Mutating a helical minibinder against the urease accessory protein UreE

The starting design is a 72-residue minibinder that lays its first two helices, and the loop between them, against UreE from Actinomycetes. All structures and binding outcomes here are computational estimates, and none has been measured.

Target: MLVEEITATLAELELADRHLERVRLPATDRTRAVQRVVTDHGTVLGLRLPRGTVLSDGDVLHADDTRVIVISSEASPVIVIRPRTMLDMGQVAHTLGNRHLPAQFETRGPDGLAEMIVPDDHTVVQHLAAQEIPHERTERVLAVPFRHAEHTH

Starting binder: MKTLRERFMELLEEIPAELLDAKDIGEVALLMARYEKYKEEDPELAEKFEREMEKYIEKMEKKLEEWRKKNR

This is the structural model for those sequences.
């Protein structure tokens, strides 16, 4: 089965009596516009999407009278970094940026500092521990994958 | 009128991850911490930190505006 475009999300469809099939992709595979994937029911699809397409959780790959096939994001291992001060946030962000590590930022409450979310990396954990920066190793379903985590070499 | 801190925090919420540069975020945060340290004891130095902070914030705001025009 060939898929050349994404035209809907699961939130936009009424599932009704149709069953749901899921394609589980890690964040690193969700930026691959051309790939072969298999659903949790064994259905094989060939993706041939426009270059630069980013697959998001809930994107509908196929829908017919009996089933809907969607992307289901896997949780990715990450480090969540929670600096206590603006100075610490600046030092951490500057250091990680100089190392060209991908990062996402989320704000926390009206008076909170931003949290940084980076790929799980042992050397980053050692750095944060040495600097006594609060952090947590966990898993998250990323709304937007780390684009810089893709290696071209 | 929004403060530079409010503008910065809004940028962190609104700017797409692909436009964020962690090094620039770090520079703004460091300048903001220095501004707070000196604003009462050396206002002229604090003003220099504030002006540099605004340059980075305006750069990021311009990038966001340009991105929105391309993605309308």
């Amino acid at each position: 089965m060939l898929v050349e475009e994404i035209t809907a999300t699961l939130a936009e469809l009424e599932l009704a009596d149709r069953h749901l099939e899921r394609v589980r992709l890690p964040a690193t595979d969700r930026t691959r516009a051309v790939q072969r994937v298999v659903t949790d029911h064994g259905t094989v699809l060939g993706l041939r999407l426009p270059r630069g397409t980013v697959l998001s959780d809930g994107d509908v790959l196929h829908a017919d009278d009996t089933r809907v096939i969607v992307i289901s994001s896997e949780a990715s291992p990450v480090i969540v970094i929670r600096p206590r001060t603006m100075l610490d946030m600046g030092q951490v962000a500057h250091t990680l940026g100089n190392r060209h590590l991908p990062a996402q930022f989320e704000t926390r409450g009206p008076d909170g500092l931003a949290e940084m979310i980076v790929p799980d990396d042992h050397t980053v954990v050692q750095h944060l521990a040495a600097q006594e920066i609060p952090h947590e190793r966990t898993e998250r379903v990323l709304a937007v994958p780390f684009r810089h985590a893709e290696h071209t070499h | 009128m929004k403060t530079l801190r409010e503008r910065f925090m809004e940028l962190l919420e609104e700017i797409p991850a692909e436009l964020l540069d962690a090094k620039d975020i770090g520079e703004v945060a460091l300048l903001m911490a220095r501004y707070e340290k000196y604003k009462e004891e050396d206002p002229e130095l604090a003003e220099k930190f504030e002006r540099e902070m605004e340059k980075y914030i305006e750069k990021m705001e311009k990038k966001l505006e340009e991105w929105r025009k391309k993605n309308r």

The binder's second helix follows a target helix running from Met86 to Asn98. Its first helix reaches the target's Met89, Phe105 and Thr107, and binder residues Leu12, Leu20, Ala22 and Ile25 gather around Phe105. Each step mutates the best design so far, which I call the template.

Step 1 is A17P, at a loop alanine that only grazes the target's Gln104. Versus the template, the A17P variant is predicted to be the stronger binder. The proline rests against target Val144, and binder Leu12 picks up Thr107. Proline restricts the backbone, so it may hold the loop in a useful shape while adding nonpolar surface. A17P goes into the template.

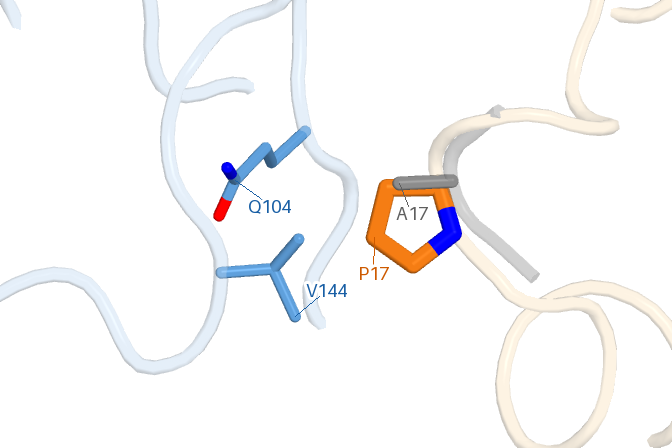
A17P beside Gln104 and Val144, with the old side chain in gray, the new one in orange and target residues in blue. Here and below, any dashes link polar atoms that lie close in one sampled model; the description keeps to bonds found in a majority of the models.

Step 2 is A22E, in the second helix, where the alanine lies against target Phe105. The prediction for A22E: a worse binder. The binder adopts a different pose, with Glu22 beside the target's Leu87, Gly90 and Gln91. A long, charged side chain probably cannot fit where a methyl group meets an aromatic ring. Ala22 stays.

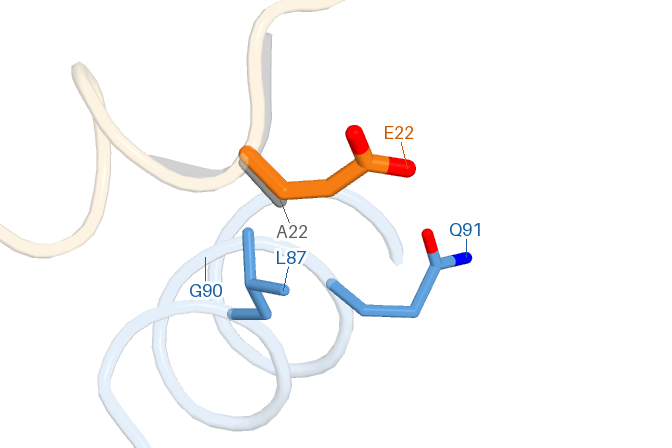
A22E with target Leu87, Gly90 and Gln91, the old binder overlaid on the new pose.

Step 3 is R5D+E27Y. Arg5 hydrogen-bonds to the backbone of target Asp111, while Glu27 leans on target His94 and hydrogen-bonds to it. Under this pair, the interface is expected to become weaker. Asp5 finds no steady partner, Tyr27 only brushes His94, and binder Lys23 loses its bond to Asn98. Both mutations remove a polar link, so either could be responsible, and neither is kept.

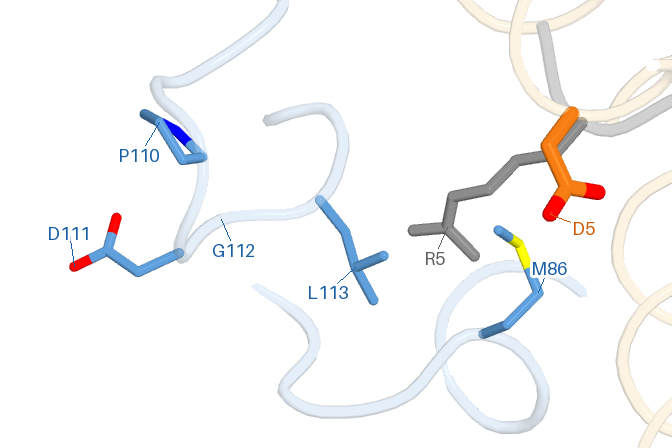
R5D near target Met86 and the stretch from Pro110 to Leu113.

Step 4 is K23D. The lysine stretches along the target's His94, Gly97 and Asn98, hydrogen-bonding to the asparagine. If K23D is introduced, predicted binding weakens sharply. Asp23 reaches only Gly97, and binder Glu27 no longer lies against His94. Aspartate is likely too short to cover this patch, and its negative charge may also disturb Glu27 a helical turn away. The template keeps Lys23.

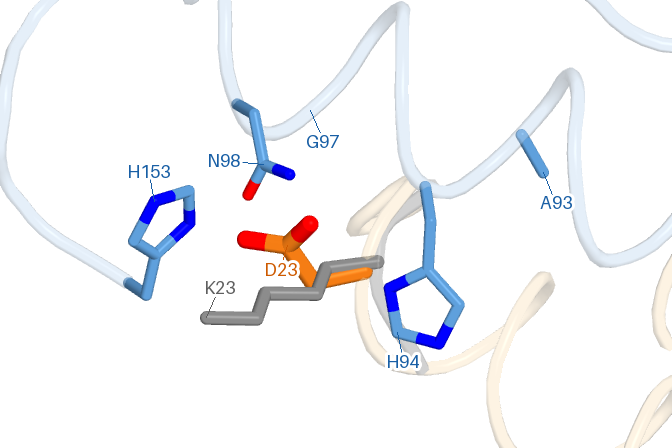
K23D among target residues including His94, Gly97 and Asn98.

Step 5 is V28F+R51E, in the second and third helices, where neither original residue has a steady target contact. Versus the template, this variant is probably the weaker binder. The new residues make no steady contact either, yet the pose changes. The contacts do not explain this, though an effect on the binder's own helix packing is possible. Both are dropped.

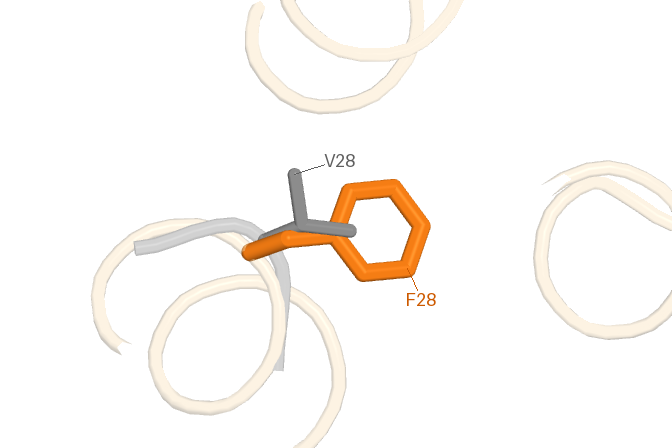
V28F, with the old binder overlaid on the new pose and no target residue near enough to draw.

Step 6 is L20Q, at the loop leucine that sits against target Phe105. The prediction for L20Q: a better binder. Gln20 keeps that contact and adds a hydrogen bond to the Phe105 backbone. That residue lies in a strand, and an amide suits an exposed backbone group that leucine cannot satisfy. L20Q joins A17P in the template.

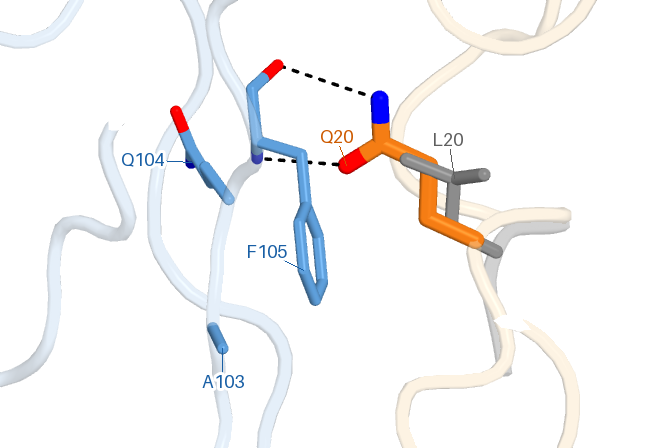
L20Q alongside target Ala103, Gln104 and Phe105.

Step 7 is G26N. This second-helix glycine lightly touches the target's Gly90, Ala93 and His94. Under G26N, the modelled interface becomes far weaker. No reliable bound arrangement emerges, so there are no new contacts to read. Most likely the two helices approach so closely here that asparagine has no room. Gly26 stays.

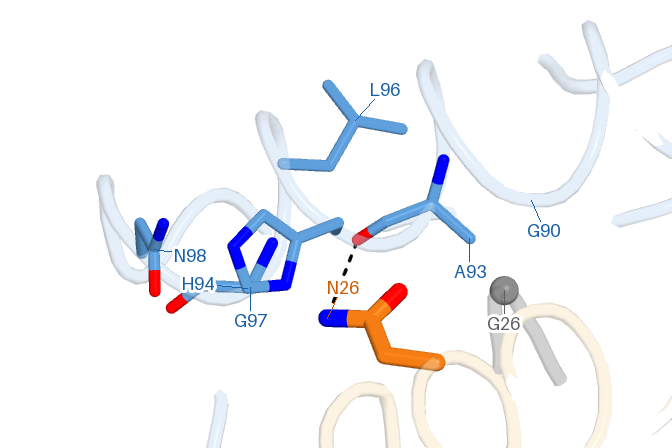
G26N facing target residues including Gly90, Ala93 and His94.

Step 8 is Q20M+I25R. Both original residues touch target Phe105, and Gln20 also bonds to its backbone. If these mutations are introduced, binding is expected to weaken greatly. The pose shifts and Met20 has no steady contact. Arg25 touches Phe105 and bonds to the backbone of target Ala103, but binder Ala22 comes off Phe105 and Pro17 leaves Val144. Losing the amide and putting a charge in a nonpolar cluster could both contribute. The pair is discarded.

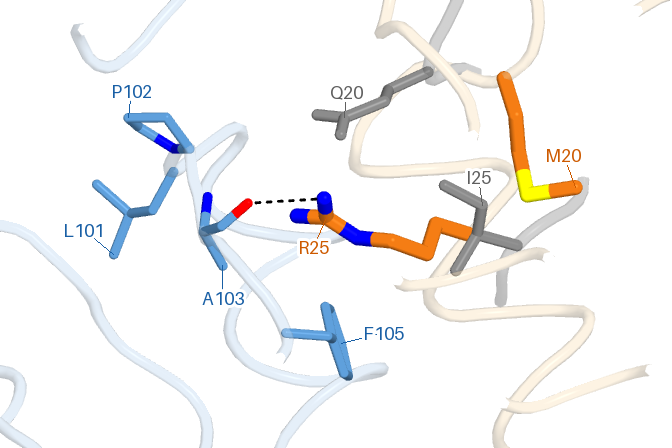
Q20M+I25R near target Ala103 and Phe105, the old binder overlaid on the new pose.

Step 9 is A29I+M32L, at two second-helix residues resting on target Met86. Versus the template, the variant is predicted to bind more weakly. Ile29 extends its reach to target Gly90 and Leu113, but Leu32 hardly meets Met86, and binder Phe8 loses Met89. Isoleucine may crowd the helices, or leucine may lack methionine's reach, and this step cannot separate the two. The template is unchanged.

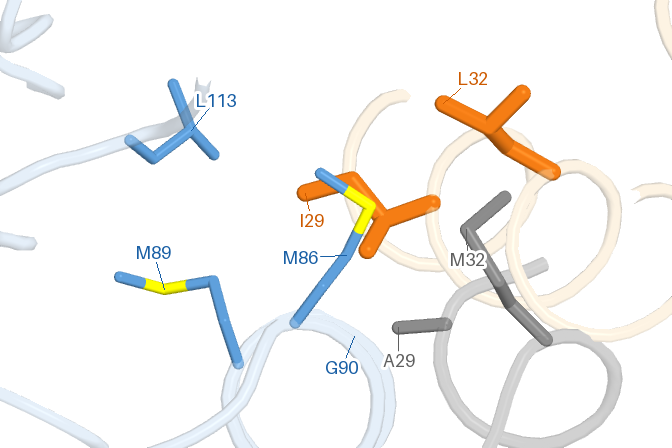
A29I+M32L with target Met86, Met89, Gly90 and Leu113.

Step 10 is E13A+E18Q. Glu13 lies against target Thr107, and Glu18 in the loop skims target Arg147. The prediction for this pair: a better binder. Ala13 still touches Thr107, while Gln18 settles against target Val144 and bonds to Arg147 through its own backbone. Binder Lys23 gives up its bond to Asn98. Shedding negative charge or seating the loop better might explain the gain, but neither mutation is tested alone. Both enter the template.

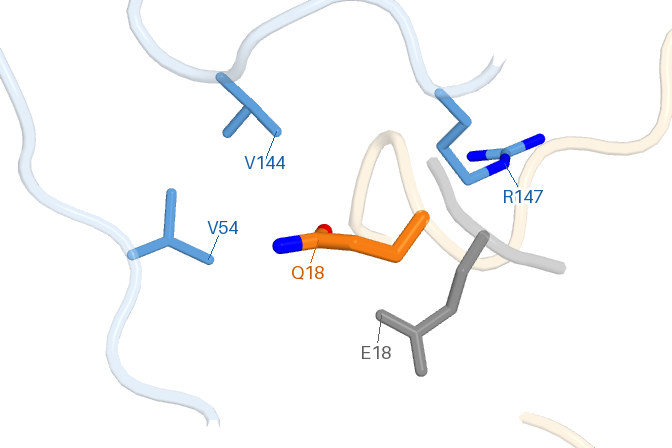
E18Q near the target's Val54, Val144 and Arg147.

Step 11 is M9A, in the first helix, where the methionine spans the target's Thr107, Leu113 and Ala114. Under M9A, the interface is expected to be neither stronger nor weaker. Ala9 touches target Pro110 instead. Binder Leu12 loses Phe105, while Arg5 gains Asp111 and Ala29 gains Met89, so small rearrangements seem to offset the missing bulk. With no gain, Met9 stays.

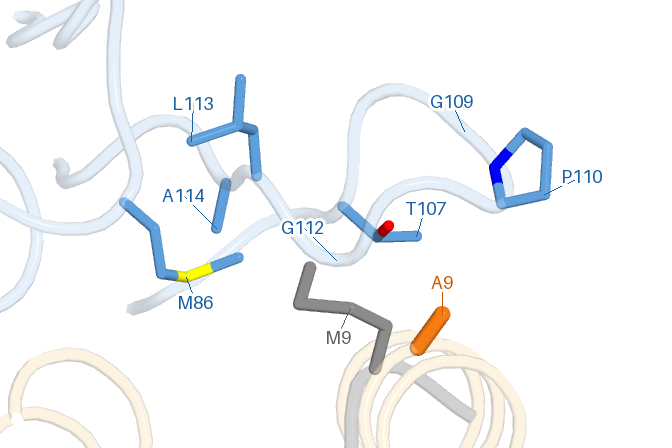
M9A with target residues including Thr107, Pro110, Leu113 and Ala114.

Step 12 is Q20K+E27R. Gln20 bonds to the backbone of target Phe105 and, through its own backbone, to Arg147, while Glu27 bonds to target His94. If both are introduced, predicted binding weakens. Lys20 preserves the Phe105 interactions but loses the Arg147 link, and Arg27 makes only glancing contact with His94. As in step 3, replacing Glu27 costs the His94 bond, which makes it a suspect, though it never changes alone. Neither mutation is kept.

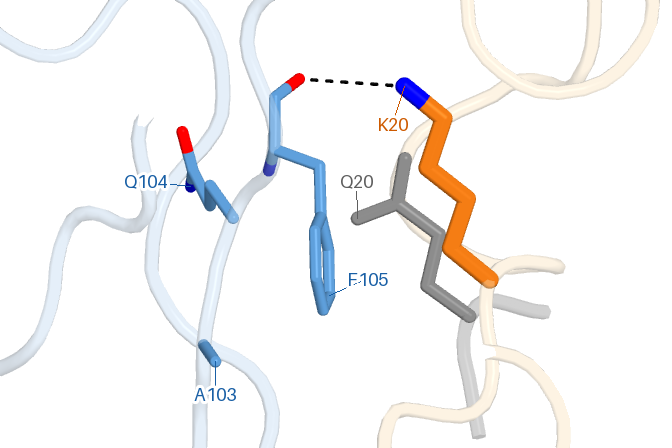
Q20K next to target Ala103, Gln104 and Phe105.

Step 13 is M9A+A33V. Met9 covers the target's Thr107, Leu113 and Ala114, and Ala33 meets its Met86 and Leu87. Versus the template, this variant is probably an equally good binder. Ala9 again turns to Pro110, and Val33 keeps the alanine's partners. Since M9A alone is also neutral, valine appears tolerated at 33 without adding anything. The template stands.

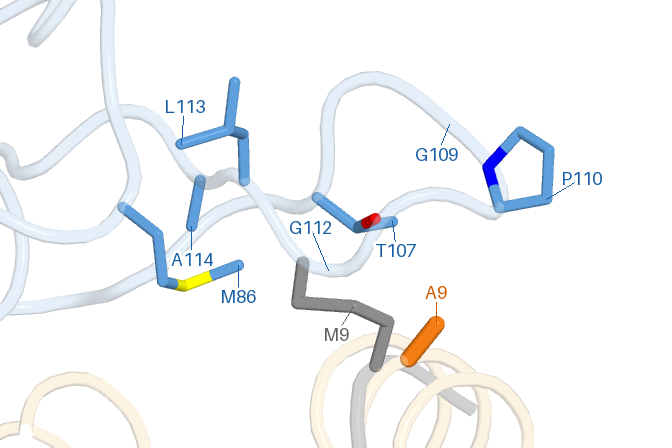
M9A near target Thr107, Pro110, Leu113 and Ala114.

Step 14 is A13V, at the alanine touching target Thr107. The prediction for A13V: a worse binder. Val13 still meets Thr107, but binder Met9 loses Thr107 and Leu113, and Arg5 leaves Met86. Size alone is an unlikely cause, since glutamate fits here in earlier templates. Valine branches right next to the backbone, which suits helices poorly and may nudge this one out of place. Ala13 stays.

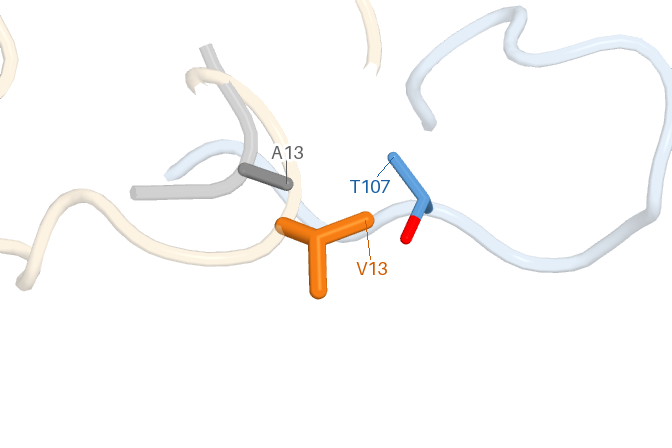
A13V beside target Thr107.

Step 15 is I25F+A33V. Ile25 contacts target Phe105, and Ala33 contacts target Met86 and Leu87. Under these mutations, the modelled interface becomes weaker. Both positions keep their partners, but binder Met9 slips off Thr107 and Leu113, and Arg5 off Met86. A33V looks harmless in step 13, so the likelier cause is the ring at 25 crowding the cluster around Phe105. The pair is set aside.

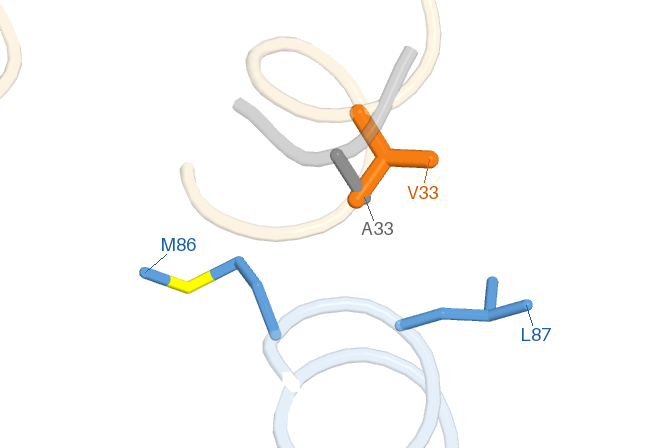
A33V with target Met86 and Leu87.

Step 16 is A13V+L19V. Ala13 touches target Thr107, while Leu19 in the loop has no steady target contact. If this pair is introduced, binding is predicted to weaken severely. Val13 stays on Thr107, Val19 gains no steady partner, and the same contacts disappear as in step 14. The drop is larger than with A13V alone, which points to L19V. The contacts do not show why, but Leu19 may support the loop from within the binder. Neither is adopted.

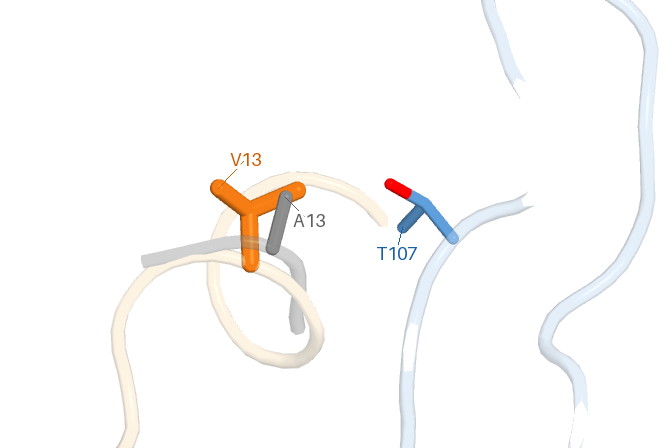
A13V against target Thr107.

The best design overall is the template from step 10, carrying E13A+A17P+E18Q+L20Q. It is predicted to bind far better than the start, and its interface is modelled with confidence.

Final binder: MKTLRERFMELLAEIPPQLQDAKDIGEVALLMARYEKYKEEDPELAEKFEREMEKYIEKMEKKLEEWRKKNR

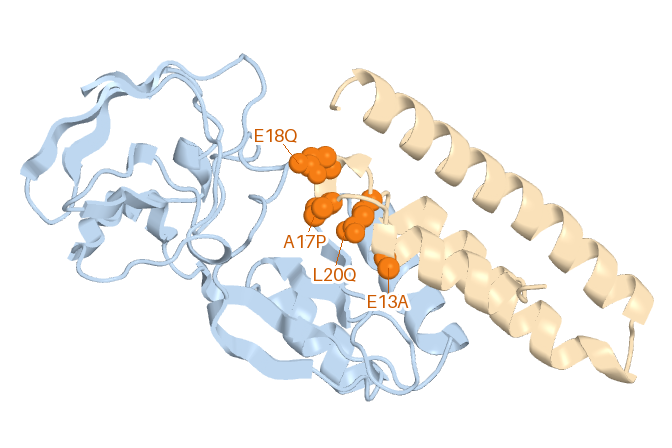
The final complex, with the target in pale blue, the binder in pale orange and the mutated side chains as orange spheres.

For this target, the predictions favor a close, mostly nonpolar fit with a few well-placed polar groups. Around the target's Phe105, that means Leu12, a small Ala22, an aliphatic Ile25, and Gln20 to bond with the strand backbone. Along the target helix, they favor Gly26 at the close approach, Ala29, Leu30 and Met32 over the patch from Met86 to Gln91, and the long Lys23 and hydrogen-bonding Glu27 at His94. The binder's loop does best with Pro17 against target Val144, and with Gln18, whose benefit is seen only together with Ala13.

Binder positions 9 and 33 look more forgiving. The predictions argue against acids at 22 or 23, asparagine at 26, valine at 13 and probably a large or charged residue at 25. They also favor leaving Leu19 alone, even though it has no steady contact with the target.